# Side-chain replacements in a minibinder against a Streptomyces DUF3310 protein

The target is a DUF3310 domain-containing protein from Streptomyces, possibly just one domain of it.

Target sequence: MNSPAHYRQGNFEVIDIIQDSMSEEAFRGYLLGNMTKYLMRCQHKHQDGGSQDLRKLIWYANKYVETMAPA

Starting minibinder: SEEEEKEEEKKELEAKIKNILKDMAKKQIEFREKIKELLEEGDEEELEEVIDEATKVLIKKALKLQKLAKKLLKLQ

The predicted pose of the binder on its target:
């Protein structure tokens, strides 16, 4: 089993497991925590100037909007 | 210089994003506590209004945060 690619196939992405394991409010707190984490990390300037961390922050922000939007 | 102005803009965007994140975390806690109180009181109509308000406020802030982060990404 390959690690990252298999996490994104089918219905069993790691993020989906995390979301299913907690209340919607708790999951939104998790998303905010990750957005904060990646903001702090991007300030430490990796080889890409923090761009990868910012893309992750944007991803979690989009996920946050999805949790609030009507199904 | 343009490089210094760009760096200042990046720092300003980072501060705005940080402030929005702090405000969202605080708002989430405040809405949770308000909802808990309304559930205990049994005020169904005000509960629905508060949930609707929380939804609109947090979506708007998340969208603004995303927009600012995309702008910061372009400055990288």
């Amino acid at each position: 089993m390959n690690s990252p690619a298999h996490y994104r196939q089918g219905n069993f992405e790691v993020i989906d497991i995390i979301q299913d394991s907690m209340s919607e409010e708790a999951f939104r707190g998790y998303l905010l925590g990750n957005m904060t984490k990646y903001l702090m990390r991007c300030q430490h300037k990796h080889q890409d100037g923090g761009s990868q961390d910012l893309r992750k922050l944007i991803w979690y922000a989009n996920k946050y909007v999805e949790t609030m939007a009507p199904a | 210089s343009e490089e210094e102005e760009k760096e200042e803009e990046k720092k300003e965007l980072e501060a705005k994003i940080k402030n929005i994140l702090k405000d969202m975390a605080k708002k989430q806690i405040e809405f949770r506590e308000k909802i808990k109180e309304l559930l205990e009181e049994g005020d169904e109509e005000e509960l629905e209004e508060v949930i609707d308000e929380a939804t609109k406020v947090l979506i708007k802030k998340a969208l603004k945060l995303q927009k600012l982060a995309k702008k910061l990404l372009k400055l990288q």

All structures and effects on binding described here come from computational prediction, not from measurement.

## The binder's C-terminal end

The first candidate carries Q76E, and its modelled interaction is weaker than the starting design's. At the binder's tip, glutamate rests against the target's L54 just as glutamine does. Elsewhere, binder L65 gains the target's L57, while binder K18 and A62 lose the target's M40 and Y64, respectively. The two side chains are similar in shape, so the negative charge is a plausible cause. The starting design remains the incumbent, the best design so far.

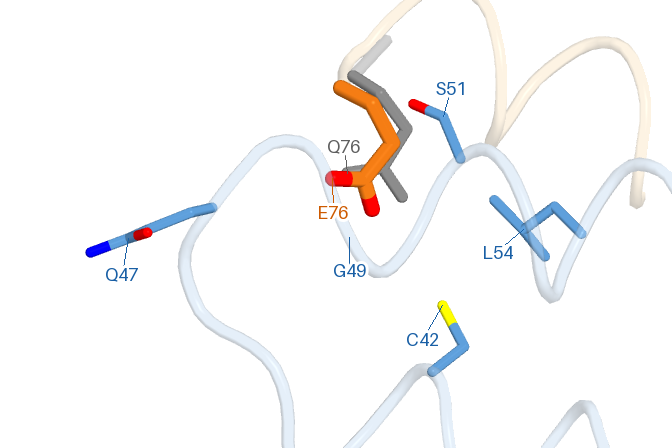
Q76E beside the target's G49, S51 and L54, with the old side chain gray, the new one orange and target residues blue. Dashes in these pictures mark polar contacts in a single prediction; the text goes by what most predictions agree on, which may be fewer bonds.

With L72N, the modelled interaction becomes far weaker. The leucine, late in the binder's helix 2, lies against the target's L54; with asparagine, the binder can no longer be placed reliably. A small polar amide probably cannot stand in for this hydrophobic contact, and asparagine is also a poorer helix former. L72 stays.

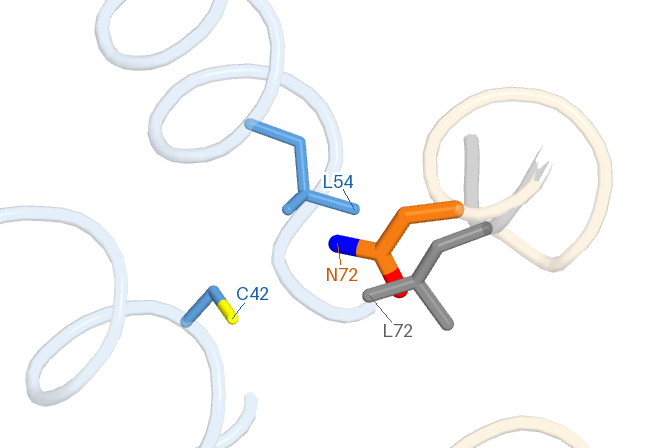
L72N, overlaid on the earlier design's pose, near the target's C42 and L54.

## The central faces of the two helices

Replacement I59R strengthens the modelled interaction. In helix 2, isoleucine touches only the target's M68, whereas arginine reaches V65, M68 and P70. No salt bridge appears, so the benefit may come from arginine's long carbon stem, which can lie across nonpolar residues while its charged tip stays in water. This candidate becomes the incumbent.

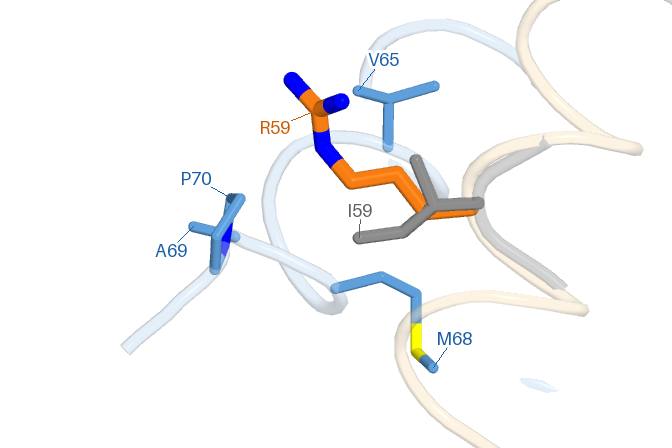
I59R with the target's V65, M68, A69 and P70.

Next comes K70Y, which weakens the modelled interaction. Lysine and tyrosine both lean on the target's I58 from helix 2, so the contacts do not explain the loss. The rigid ring finds no new partner and may fit less easily than a flexible chain. The incumbent keeps K70.

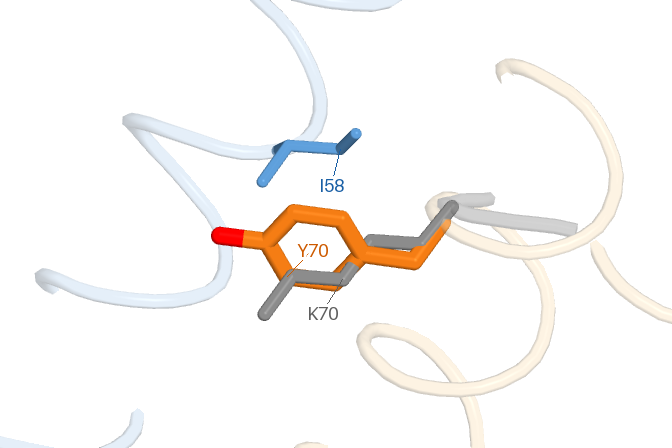
K70Y next to the target's I58.

M24R leaves the modelled interaction much weaker. The methionine in helix 1 nestles against the target's L32 and Y64, and with arginine the prediction settles on no dependable arrangement. This site probably offers too little water to accommodate a charge, so a side chain that suits position 59 is poorly suited here. M24 is retained.

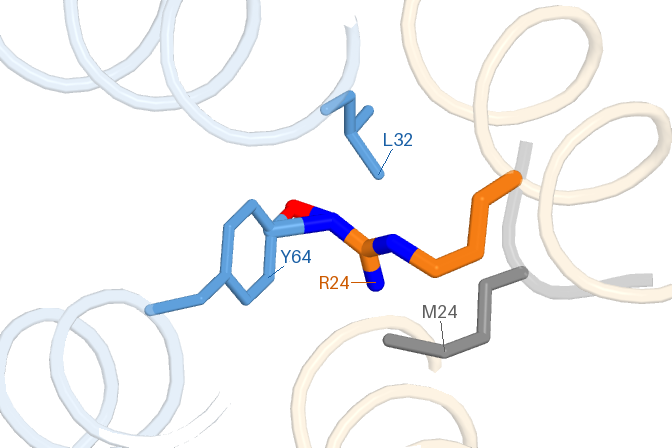
M24R with the target's L32 and Y64.

## Positions 14, 24 and 55 and the binder's tip

A candidate combining E14I and T55K gives a stronger modelled interaction. In helix 1, isoleucine gives up glutamate's hydrogen bond to the target's Q43 but still touches that residue. In helix 2, lysine takes over threonine's contact with the target's M68, and binder A69 picks up the target's L57. More nonpolar surface at 14 could help, as could a longer, more helix-friendly residue at 55, but their effects cannot be separated. Both join I59R in the new incumbent.

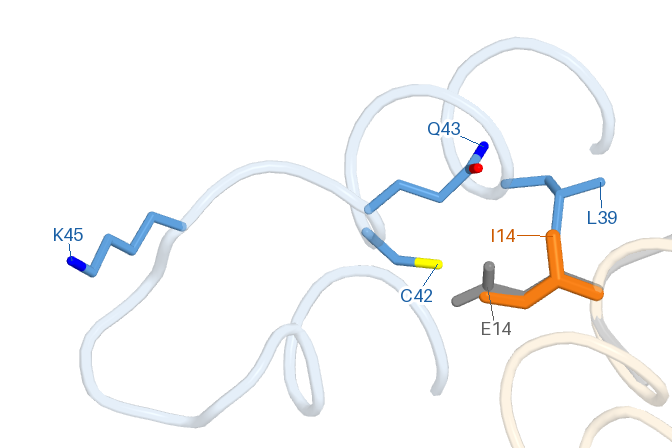
E14I near the target's L39, C42, Q43 and K45.

The modelled interaction is essentially unchanged by Q76I. In the incumbent, glutamine touches the target's L54 and hydrogen-bonds to the backbone of its G49; isoleucine instead rests on the target's G49 and S51. Binder Q28 gains a packing contact with the target's Y64, while binder A69 loses the target's L57. The hydrogen bond at the tip seems dispensable, but with no gain the incumbent stands.

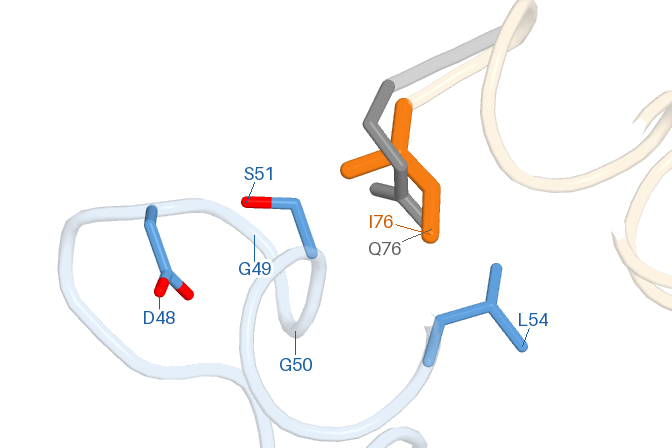
Q76I among the target's D48, G49, G50, S51 and L54.

Pairing K55I with Q76E makes the modelled interaction weaker. Isoleucine keeps lysine's contact with the target's M68, but glutamate loses the target's G49 and L54 and only grazes its S51. Binder Q28 and L65 gain packing against the target's Y64 and M35, respectively, and binder A69 loses the target's L57. Q76E is already unfavorable alone in the starting design, so it is a reasonable suspect, though K55I may contribute. Neither is kept.

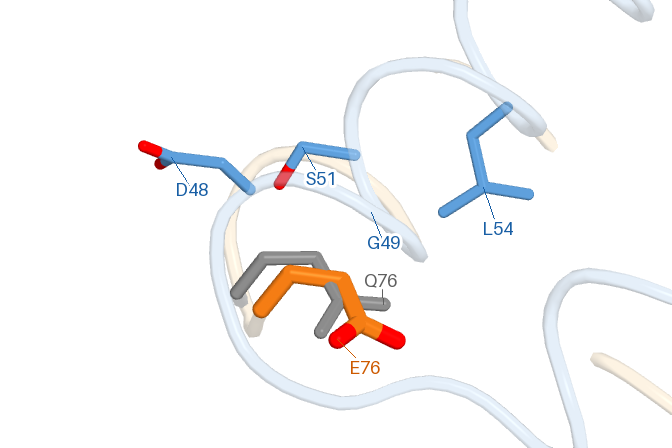
Q76E with the target's D48, G49, S51 and L54.

M24F together with K55N also produces a weaker modelled interaction. Phenylalanine meets the target's L32 and Y64, as methionine does, and asparagine still touches the target's M68. The only contact lost is between binder A69 and the target's L57. The stiff ring may fit less well, or the short asparagine may offer less surface and helix stability; this candidate cannot tell the two apart. The incumbent is unchanged.

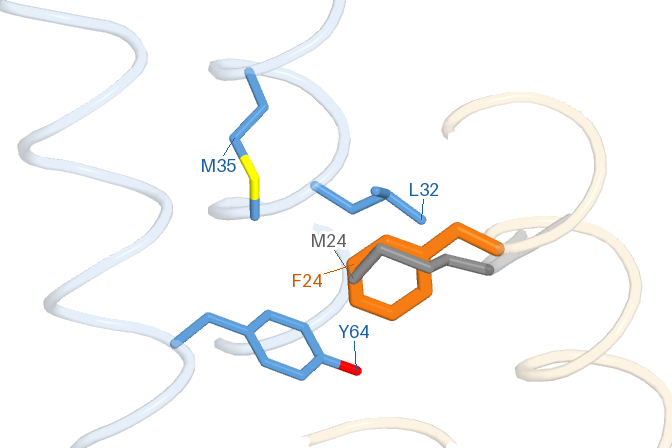
M24F beside the target's L32, M35 and Y64.

When L72F and Q76M are introduced together, the modelled interaction weakens. Phenylalanine keeps the target's L54 and adds its C42. Methionine loses the hydrogen bond to the target's G49 but lies along its G50, S51 and L54, and binder A69 again parts from the target's L57. Touching more residues need not mean a better fit, and the extra bulk may shift the end of helix 2. Both replacements are dropped.

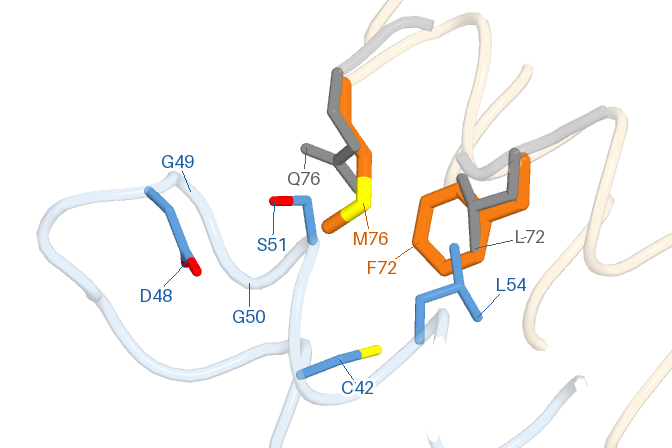
Q76M and L72F near the target's C42, G49, G50, S51 and L54.

## The far end of helix 1

K36R makes no appreciable difference to the modelled interaction. Neither lysine nor arginine holds a lasting contact with the target from this part of helix 1, and the charge is the same. The incumbent retains K36.

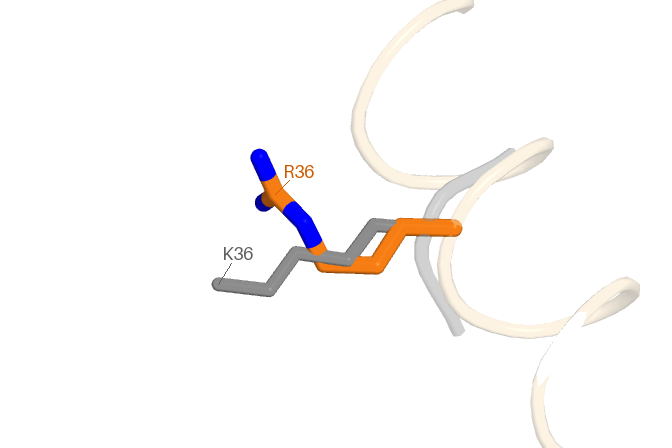
K36R, with no target residue close enough to draw.

With Q28D, the modelled interaction gets stronger. The binder's glutamine hydrogen-bonds to the target's Y64, whereas aspartate forms a salt bridge with the target's R28. Binder R32 now also sits close to that target arginine, a pairing of like charges that would normally be unfavorable. The aspartate probably helps through its salt bridge and may also ease this repulsion. Q28D is carried forward in the new incumbent.

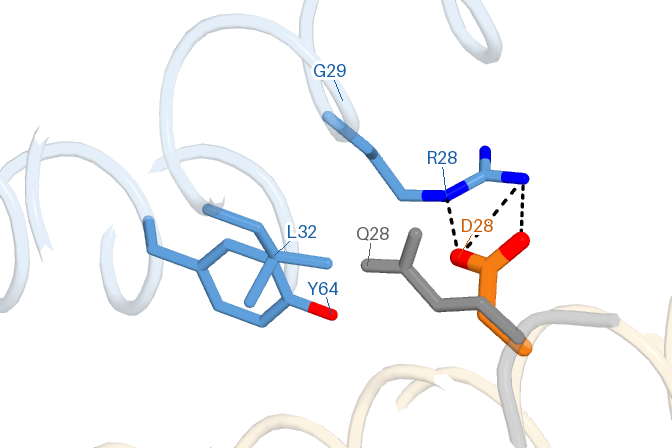
Binder replacement Q28D with the target's R28, G29, L32 and Y64.

## Helix 2 and the binder's outer surface

Replacement R59L yields a weaker modelled interaction. Leucine touches the target's V65 and M68, the same pair arginine touches in the incumbent. Further away, binder Q66 loses its hydrogen bond and packing with the target's I58, and binder R32 moves away from the target's R28. Since arginine outperforms both isoleucine and leucine, its length or charged tip appears to matter more than hydrophobicity alone. R59 stays.

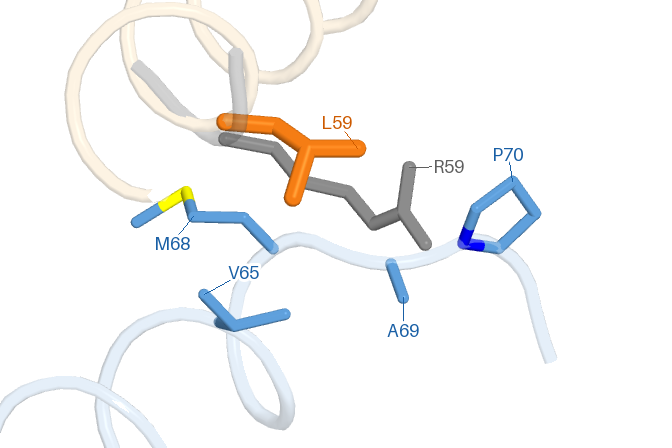
R59L against the target's V65, M68, A69 and P70.

Reversing a charge with K70E leaves the modelled interaction about level. Glutamate rests on the target's I58 as lysine does, although binder Q66 loses its hold on the target's I58 and A61. Taken with K70Y, this suggests that position 70 accepts a flexible chain of either charge more readily than a bulky ring. K70E is not adopted.

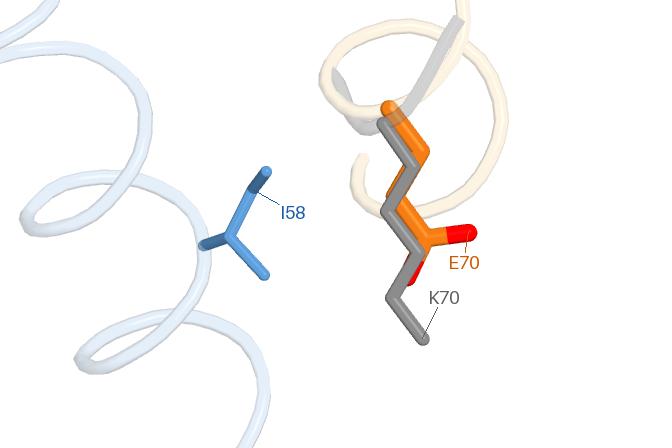
K70E beside the target's I58.

The pair E7Q and E53K has little effect on the modelled interaction. Neither position, one in each helix, makes steady contact with the target before or after. Binder E7 forms a salt bridge with the target's K45 in the starting design, but that pairing is already absent from the incumbent, which keeps both glutamates.

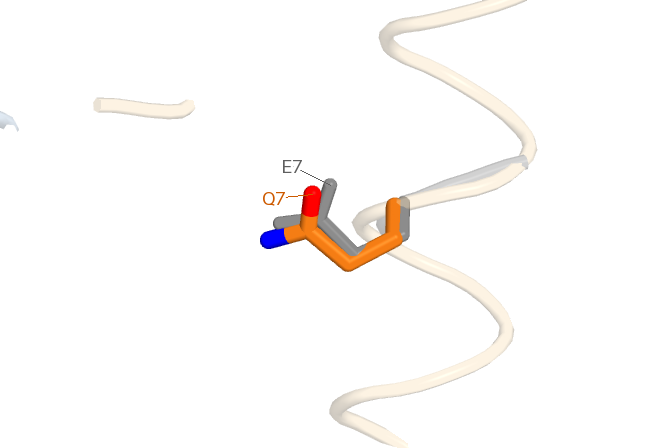
E7Q, with no target residue near enough to appear.

After Q66K, the modelled interaction holds roughly steady. In helix 2, glutamine hydrogen-bonds to the backbone of the target's I58 and touches its I58, A61 and N62. Lysine still contacts the target's I58 and N62, and hydrogen-bonds to N62 instead. One long hydrogen-bond donor apparently substitutes for another, and the incumbent keeps Q66.

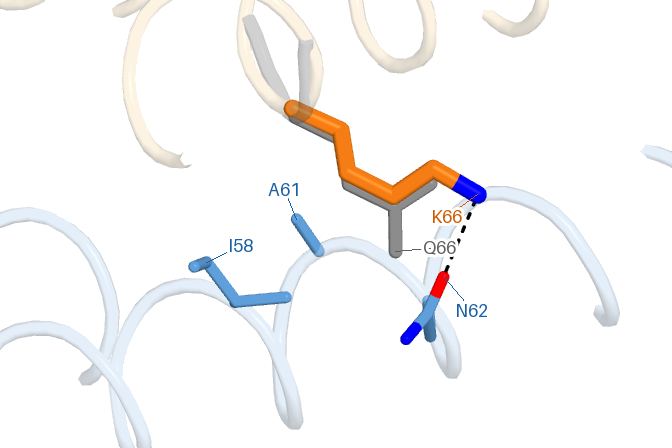
Q66K with the target's I58, A61 and N62.

D52A neither strengthens nor weakens the modelled interaction noticeably. Alanine generally favors a helix more than aspartate does, but neither residue engages the target consistently from this spot in helix 2. The replacement is not carried forward.

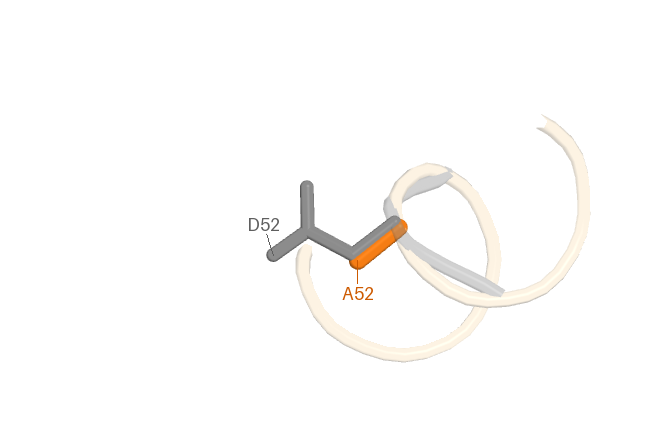
D52A, with no target residue within drawing distance.

## Contacts around the target's Q43, Y64 and E25

Combining I14Q and L58F weakens the modelled interaction. In the incumbent, binder I14 reaches the target's L39 as well as Q43, while glutamine keeps only Q43. Phenylalanine at binder position 58 touches the target's Y64 and M68, as leucine does. Binder K18 loses the target's M40, and binder F31 gains the target's R28. Reduced hydrophobic contact at 14 and crowding at 58 are both plausible causes, and neither is isolated. The incumbent stands.

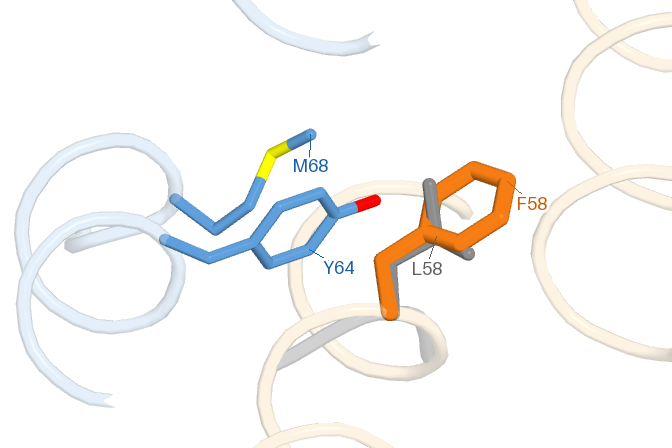
Binder replacement L58F near the target's Y64 and M68.

With R32H, the modelled interaction gets weaker. The binder's arginine in helix 1 lies against the target's E25 and forms a salt bridge with it. Histidine, shorter and mostly uncharged, still touches that glutamate but offers only a hydrogen bond. The like-charge pairing with the target's R28 disappears too, so the salt bridge seems to be worth more than the repulsion costs. R32 is retained.

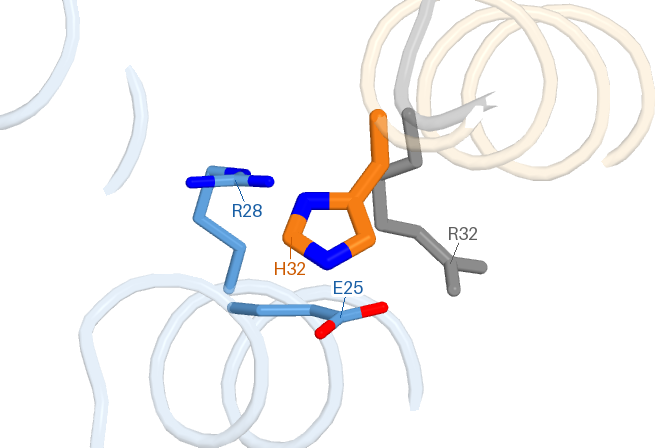
Binder replacement R32H with the target's E25 and R28.

## What the predictions favor

The best design overall carries E14I, Q28D, T55K and I59R. Its modelled interaction is far stronger than the starting design's, and its interface is predicted with confidence.

Final sequence: SEEEEKEEEKKELIAKIKNILKDMAKKDIEFREKIKELLEEGDEEELEEVIDEAKKVLRKKALKLQKLAKKLLKLQ

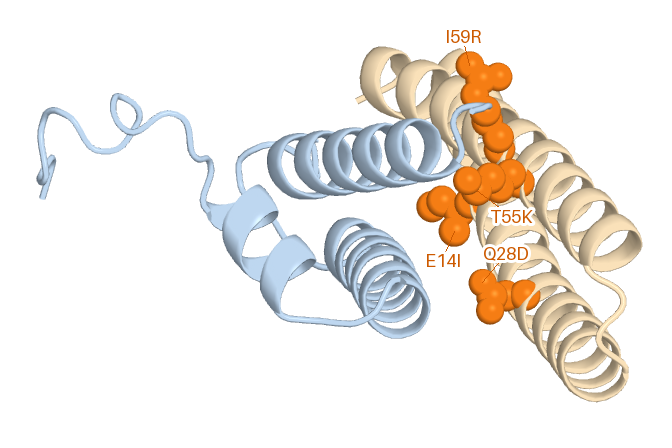
The whole final complex, with the target pale blue, the binder pale orange and the side chains that differ from the start as orange spheres.

The predictions favor two helices that cover the target's hydrophobic face with aliphatic side chains. The clearest anchors are binder M24, against the target's L32 and Y64, and binder L72, against the target's L54. Binder I17, L21, L58, A62, L63, A69 and L73 complete this surface, although none is tested alone.

Around that core, long side chains and matched charges fare well. Binder R59 and K55 lie over the target's M68, and binder I14 meets the target's L39 and Q43, with the caveat that I14 and K55 are supported only as a pair. The target's R28 favors an acidic partner at binder position 28, and its E25 favors arginine at binder position 32.

There is more freedom at binder position 66, which accepts glutamine or lysine, at 70, which accepts lysine or glutamate, and at 76, which accepts glutamine or isoleucine. The replacements tried at 7, 36, 52 and 53, clear of the target, change little.

The predictions argue most strongly against putting a charge at position 24 or a small polar residue at 72. They also disfavor glutamate at 76, branched hydrophobic residues at 59 and histidine at 32. Added aromatic bulk deserves caution: tyrosine at 70 weakens the modelled interaction on its own, and so does each candidate with phenylalanine at 24, 58 or 72, though always alongside a second replacement.